# Side chains at a nanobody interface with a DUF433 protein

The target is a DUF433 domain-containing protein from Cyanophyceae.

Target sequence: MVTTVNIGSLIVATSDVCAGRPRINNKRFSVEQIVTLTKEGLSPQQIVSEYSFLTLAEVHAALAYYYANPEQIEQYLEEEMAEYQQLLAQYKSR

Starting nanobody, numbered sequentially along its chain: QVQLVESGGGMVQPGGSLRLSCAASGFPVRRFAMSWVRRAPGKGPEWVSTIRQFTGVTYYADSVKGRFTISRDNAKNTLYLQMNSLKPEDTALYYCARGDEHGFFFFDFAYWGQGTQVTVSS

All structures and binding effects here come from a computer model's assessment of the interface, not from measurement.

## Candidate 1: F54V

With F54V, in the binder's CDR2 loop, predicted binding is stronger than for the starting design. The phenylalanine lies against target E50 and Y51, whereas valine keeps only the contact with E50. A compact side chain may fit this spot more easily, though the contacts alone do not explain the gain. This candidate becomes the baseline.

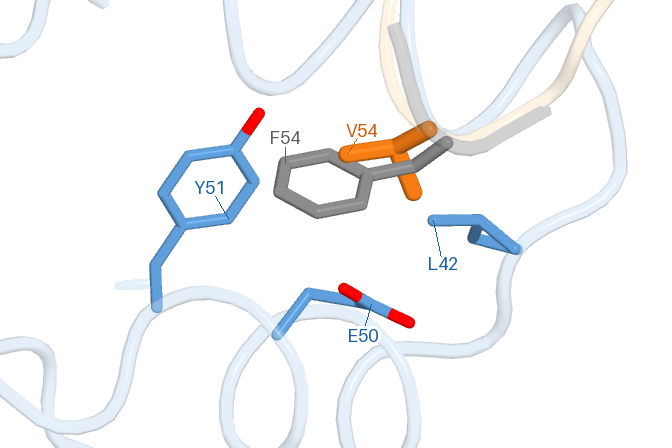
F54V beside target L42, E50 and Y51, with the old side chain gray, the new one orange and target residues blue. Each close-up shows one of several predicted models, with close polar atoms joined by dashes; a bond that most other predictions lack is treated as absent in the text.

## Candidate 2: F107S

The CDR3 swap F107S leaves predicted binding about the same. Serine gives up the ring's contacts with target Y84 and L88, while binder framework residue P45 gains one with target K92. That may compensate, or the ring may contribute little. The baseline keeps F107.

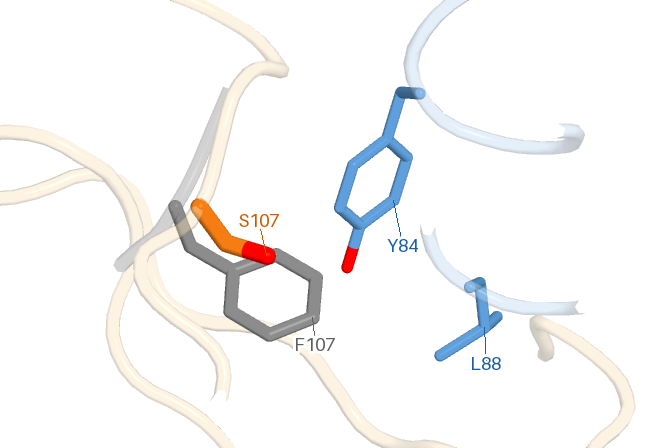
F107S beside target Y84 and L88.

## Candidate 3: R31F

R31F, in CDR1, is predicted to diminish binding sharply. The arginine forms a salt bridge with target E50 and a hydrogen bond to its backbone. A phenylalanine side chain can do neither, which may be why the model can no longer place the binder reliably. R31 stays.

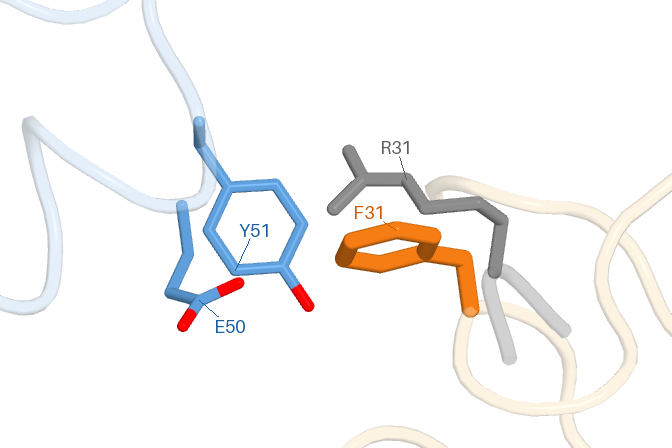
R31F near target E50 and Y51.

## Candidate 4: H102L/G103S/F105H

The modelled interface improves with H102L/G103S/F105H, all in CDR3. Leucine preserves the backbone hydrogen bond to target Q33, and serine, like the glycine before it, only grazes that residue. Binder position 105 shifts from target M81 to Y84, while framework V37 and W47 lose contact with target L88 and Y84, respectively. No single swap can take the credit, and all three enter the baseline.

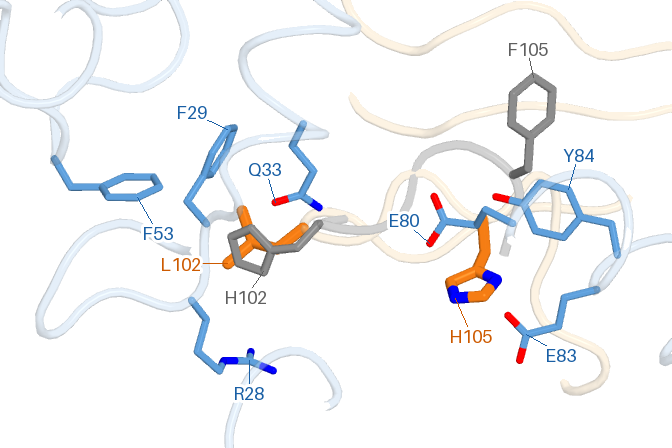
H102L and F105H among target residues including Q33, F53, E80 and Y84.

## Candidate 5: Q53L

Predicted binding is much weaker with Q53L in CDR2. The glutamine only brushes target Y51, yet with leucine the model finds no dependable binding arrangement. The polar amide may matter, but so light a contact does not explain so large a loss. The swap is dropped.

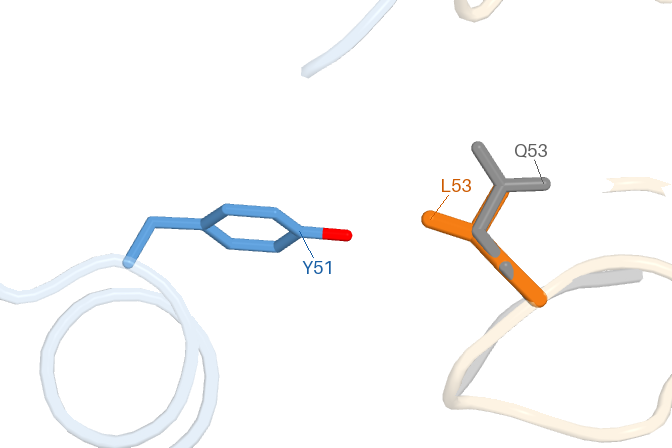
Q53L next to target Y51.

## Candidate 6: Q53A

Q53A is inferior to the baseline by the score. Alanine loses the light touch on target Y51, and contacts shift elsewhere. Binder P45, F104 and F107 let go of target Y91, T36 and L88, respectively. Binder V37 and W47 regain target L88 and Y84, and binder D100 forms a salt bridge with target R28. These gains apparently do not cover the cost, and glutamine stays.

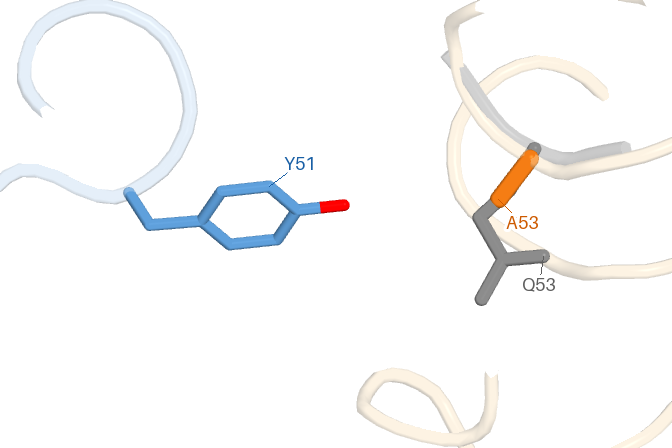
Q53A next to target Y51.

## Candidate 7: Q53A/F109I/A110E

When Q53A is joined by two CDR3 swaps in Q53A/F109I/A110E, the modelled interface deteriorates. Binder F109 rests against target L87, L88 and Y91, while isoleucine meets target Y84 and makes a backbone hydrogen bond to Y91. Binder A53 again has no lasting contact, and neither does position 110, before or after. Q53A is unfavorable by itself, so the other swaps need not be at fault. None is kept.

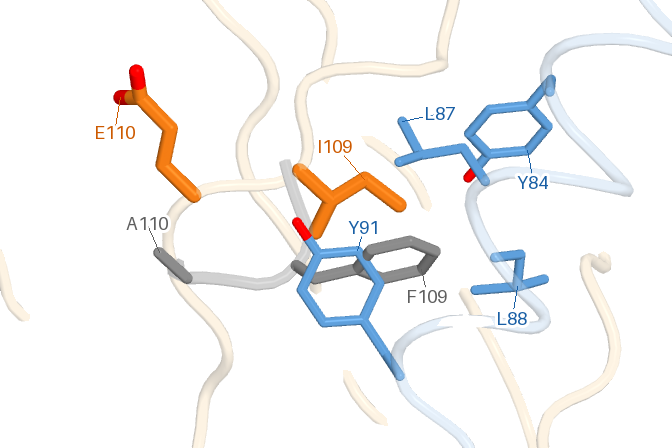
F109I and A110E with target Y84, L87, L88 and Y91.

## Candidate 8: Q53A/F109I

Q53A/F109I is also predicted to diminish binding. Alanine remains disengaged, and isoleucine now only skims target Y84 and L88. Binder F107 loses target L88 and gains E80. Leaving out A110E does not restore the baseline's performance, so the added charge is unlikely to be the sole problem in the previous candidate. The baseline stands.

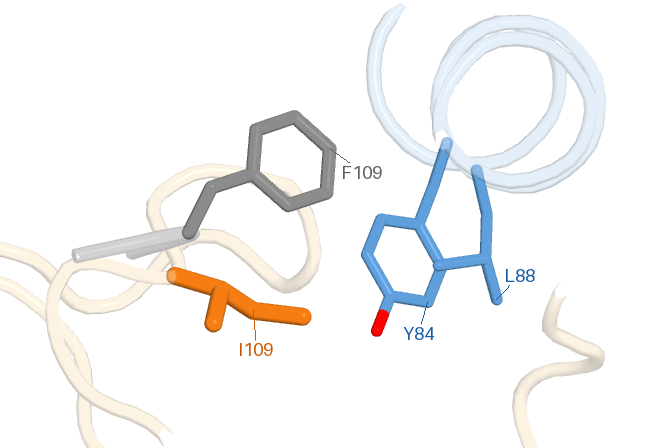
F109I near target Y84 and L88, with the old binder superimposed on the new pose.

## Candidate 9: A33Q/V57A

A33Q/V57A, spanning CDR1 and CDR2, is predicted to boost binding. Binder position 33 has no persistent target contact in either form, and alanine at 57 sits against target E40 as valine does. Elsewhere, binder Q53 gains a hydrogen bond to target Y51, while binder F109 loses target L88. The pair may help CDR2 settle into a better position, though their effects cannot be separated. Both join the baseline.

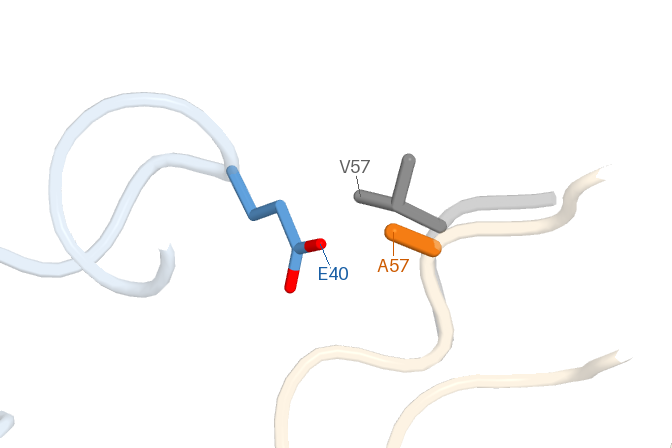
V57A beside target E40.

## Candidate 10: Q53V

With Q53V, the modelled interface deteriorates severely. The baseline's glutamine now hydrogen-bonds to target Y51, and valine is shorter and has no polar group to take over. No credible complex emerges, plausibly because this position needs both reach and polarity. The swap is discarded.

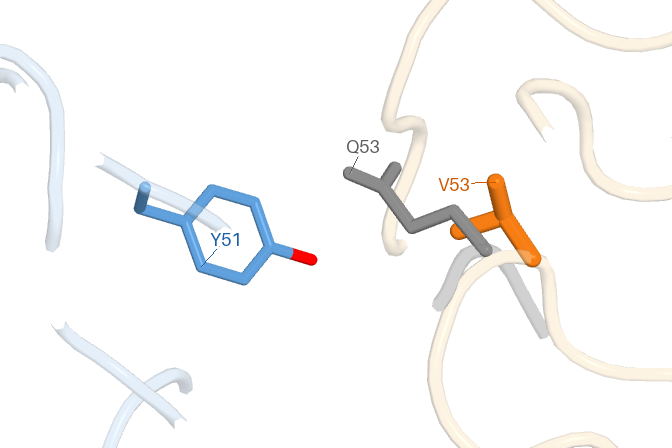
Q53V next to target Y51.

## Candidate 11: R30N/T55F/A57R

R30N/T55F/A57R, in CDR1 and CDR2, is far inferior by the score. In the baseline, R30 forms a salt bridge with target E50, T55 hydrogen-bonds to target E40 and touches L42, and binder A57 also meets E40. The variant cannot be placed with confidence. Lost polar bonds and crowding by two bulky side chains are both possible causes, and nothing is carried forward.

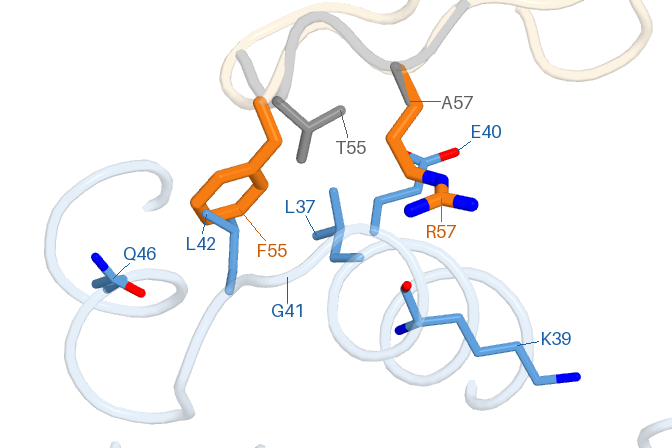
T55F and A57R overlaid on the earlier design's pose, near target residues including K39, E40 and L42.

## Candidate 12: R52Y/L102T/F104N

Predicted binding is far weaker for R52Y/L102T/F104N, and the model settles on no reliable complex. Tyrosine removes the CDR2 charge that pairs with target E40. In CDR3, smaller polar residues replace L102, which lies against target Y51 and F53, and F104, which covers target Q33, T36 and L37. Losing either the salt bridge or the hydrophobic cover could be responsible. The baseline is unchanged.

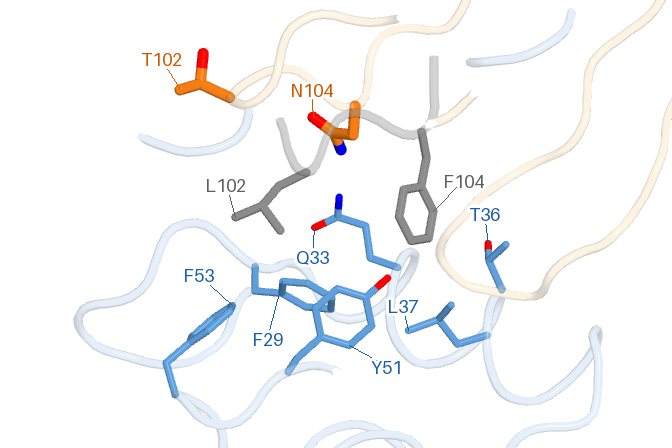
F104N and L102T overlaid on the earlier design's pose, with target F29, Q33, T36, L37, Y51 and F53.

## Candidate 13: Q53F

The binder swap Q53F is predicted to diminish binding greatly. The ring cannot reproduce glutamine's hydrogen bond to target Y51, and the binder's placement becomes uncertain, as with leucine and valine. Nonpolar residues both small and large fare poorly here, suggesting that size alone is not the issue. Glutamine is retained.

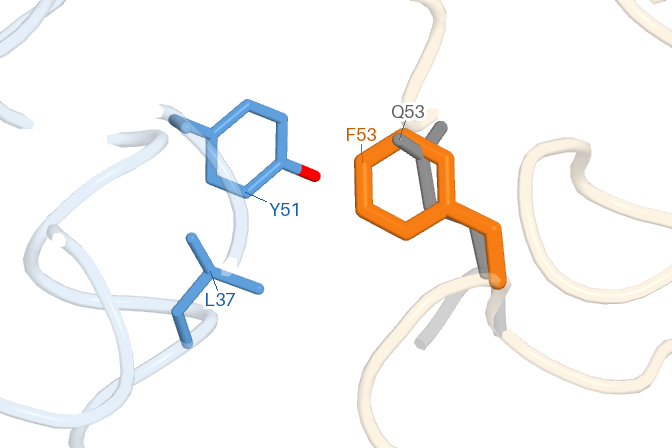
Q53F near target L37 and Y51.

## Candidate 14: Q53E/H105R

Q53E/H105R makes predicted binding weaker. Glutamate only grazes target Y51, and arginine trades the histidine's hydrogen bond to target E80 for contact with target L87. CDR3 contacts also rearrange: L102 loses target Q33 and Y51, while binder S103 and F106 gain backbone hydrogen bonds to target Q33 and E80, respectively. The new bonds seem not to offset the losses, and neither swap is kept.

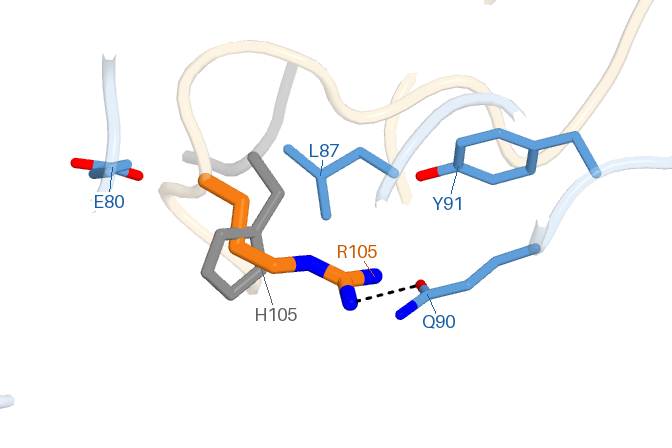
H105R with target E80, L87, Q90 and Y91.

## Candidate 15: A57P/Y59L/F104Q

The modelled interface deteriorates sharply with A57P/Y59L/F104Q. In CDR2, proline still touches target E40, but leucine lacks the hydroxyl for Y59's hydrogen bond to it. In CDR3, position 104 leaves target Q33, T36 and L37 for A19 and R21. Binder Q53 and L102 lose their hydrogen bonds too, which suggests a broad shift in how the loops sit. The candidate is set aside.

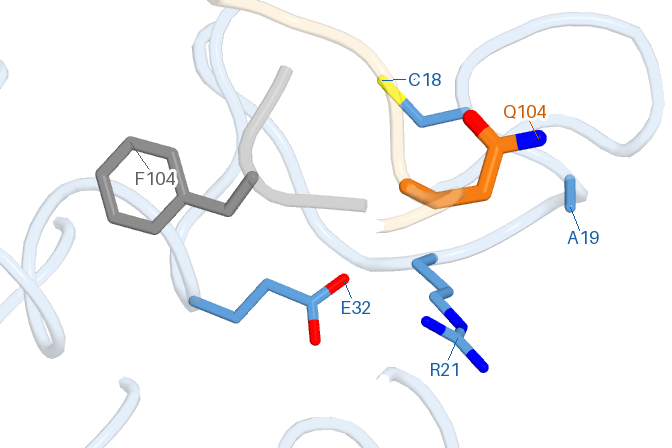
F104Q near target C18, A19, R21 and E32, with the old binder superimposed on the new pose.

## Candidate 16: Q53E

On its own, Q53E is far inferior to the baseline by the score. Glutamate keeps a hydrogen bond to target Y51, so that bond is not sufficient. Binder V54 and L102 lose contact with Y51, and L102 also loses its backbone bond to target Q33. A negative charge may be unwelcome in a loop facing target E40 and E50. The milder loss in candidate 14 suggests that H105R partly cushions this swap. Q53 stays.

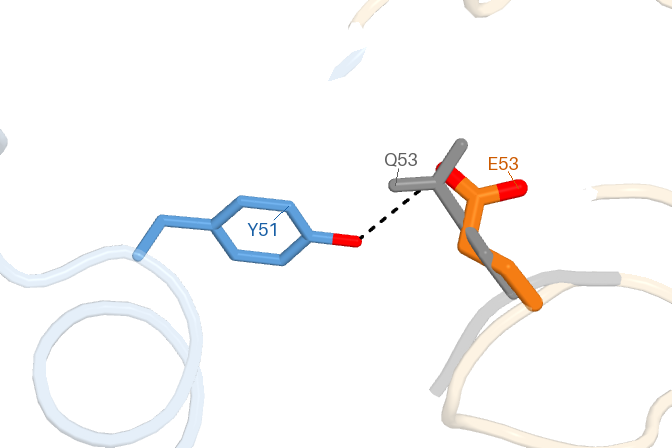
Q53E next to target Y51.

## Candidate 17: R31G/R52F/F109Y

With a swap in each CDR, R31G/R52F/F109Y gives much weaker predicted binding and no trustworthy placement. It removes the salt bridges from binder R31 to target E50 and from binder R52 to target E40. Since F109 has no stable target contact in this baseline, the lost arginines are the likelier cause, though this is not isolated. The baseline holds.

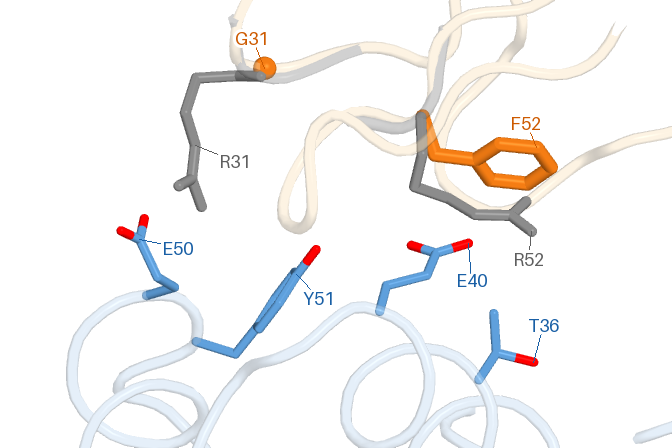
R52F and R31G overlaid on the earlier design's pose, with target T36, E40, E50 and Y51.

## Candidate 18: R30G/L102V/F106Y

R30G/L102V/F106Y is predicted to diminish binding severely. Glycine forfeits the salt bridge to target E50. Valine keeps the backbone bond to target Q33 and contact with target F53, but exchanges Y51 for F29. Binder position 106 leaves target M81 and Y84 and merely brushes C18, A19 and R28, perhaps because a hydroxyl suits that hydrophobic patch poorly. Binder R52 gains a salt bridge to target E80 as binder H105 loses its bond there. All three swaps are dropped.

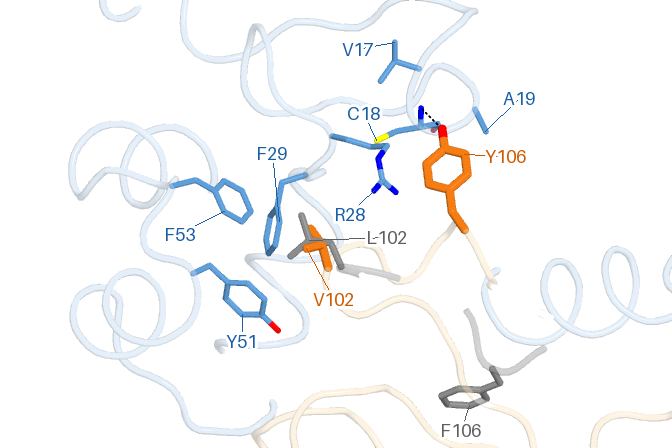
L102V and F106Y among target residues including C18, A19, R28, F29, Y51 and F53.

## Candidate 19: R31Y/V54L/F107M

For R31Y/V54L/F107M, the modelled interface deteriorates greatly. Tyrosine replaces the arginine's salt bridge and hydrogen bond to target E50 with a glancing touch, and binder Q53 loses its bond to target Y51. Leucine still meets target E50 and Y51, while methionine keeps target Y84 and exchanges L87 for L88 and Y91. With packing largely preserved, the lost polar bonds are a plausible cause, in line with R31F. These swaps are not adopted.

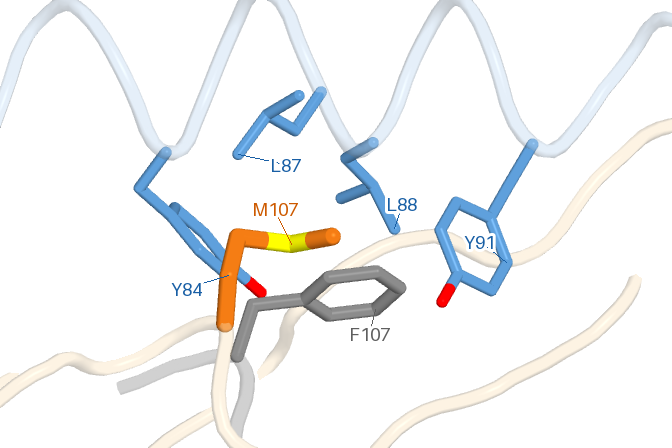
F107M beside target Y84, L87, L88 and Y91.

## What this target wants from a binder

The best design overall is candidate 9, carrying A33Q/F54V/V57A/H102L/G103S/F105H. Its predicted binding is far stronger than the starting nanobody's, and its interface is modelled with moderate confidence.

Final sequence: QVQLVESGGGMVQPGGSLRLSCAASGFPVRRFQMSWVRRAPGKGPEWVSTIRQVTGATYYADSVKGRFTISRDNAKNTLYLQMNSLKPEDTALYYCARGDELSFHFFDFAYWGQGTQVTVSS

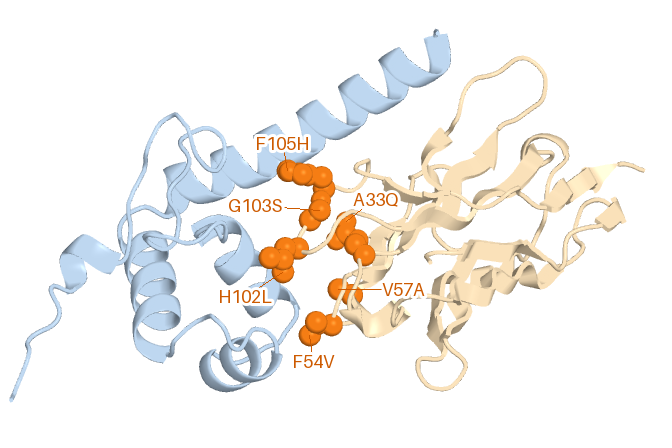
The whole final complex, with the target pale blue, the binder pale orange and side chains that differ from the start as orange spheres.

The predictions favor positive charges and hydrogen-bond donors facing the target's glutamates. Binder R30 and R31 pair with target E50, while binder R52, T55 and Y59 engage target E40. The evidence is most direct for R31, the only one of these swapped alone.

Near target Y51, they favor glutamine at binder position 53, where the neutral amide outperforms alanine, valine, leucine, phenylalanine and glutamate. At neighboring position 54, compact valine is preferred to phenylalanine.

In CDR3, the favored design sets hydrophobic side chains against the target: L102 on target Y51 and F53, F104 on target Q33, T36 and L37, and F106 on target M81 and Y84. Binder H105 adds a hydrogen bond to target E80. These preferences come from combined swaps and are less certain. Binder F107 and framework P45 and W47 line the target's helical stretch from Y84 to Y91, although serine at 107 is tolerated in an early baseline.

The predictions argue against removing the interface arginines, putting nonpolar or acidic residues at binder position 53 and, more tentatively, making binder positions 104 and 106 more polar.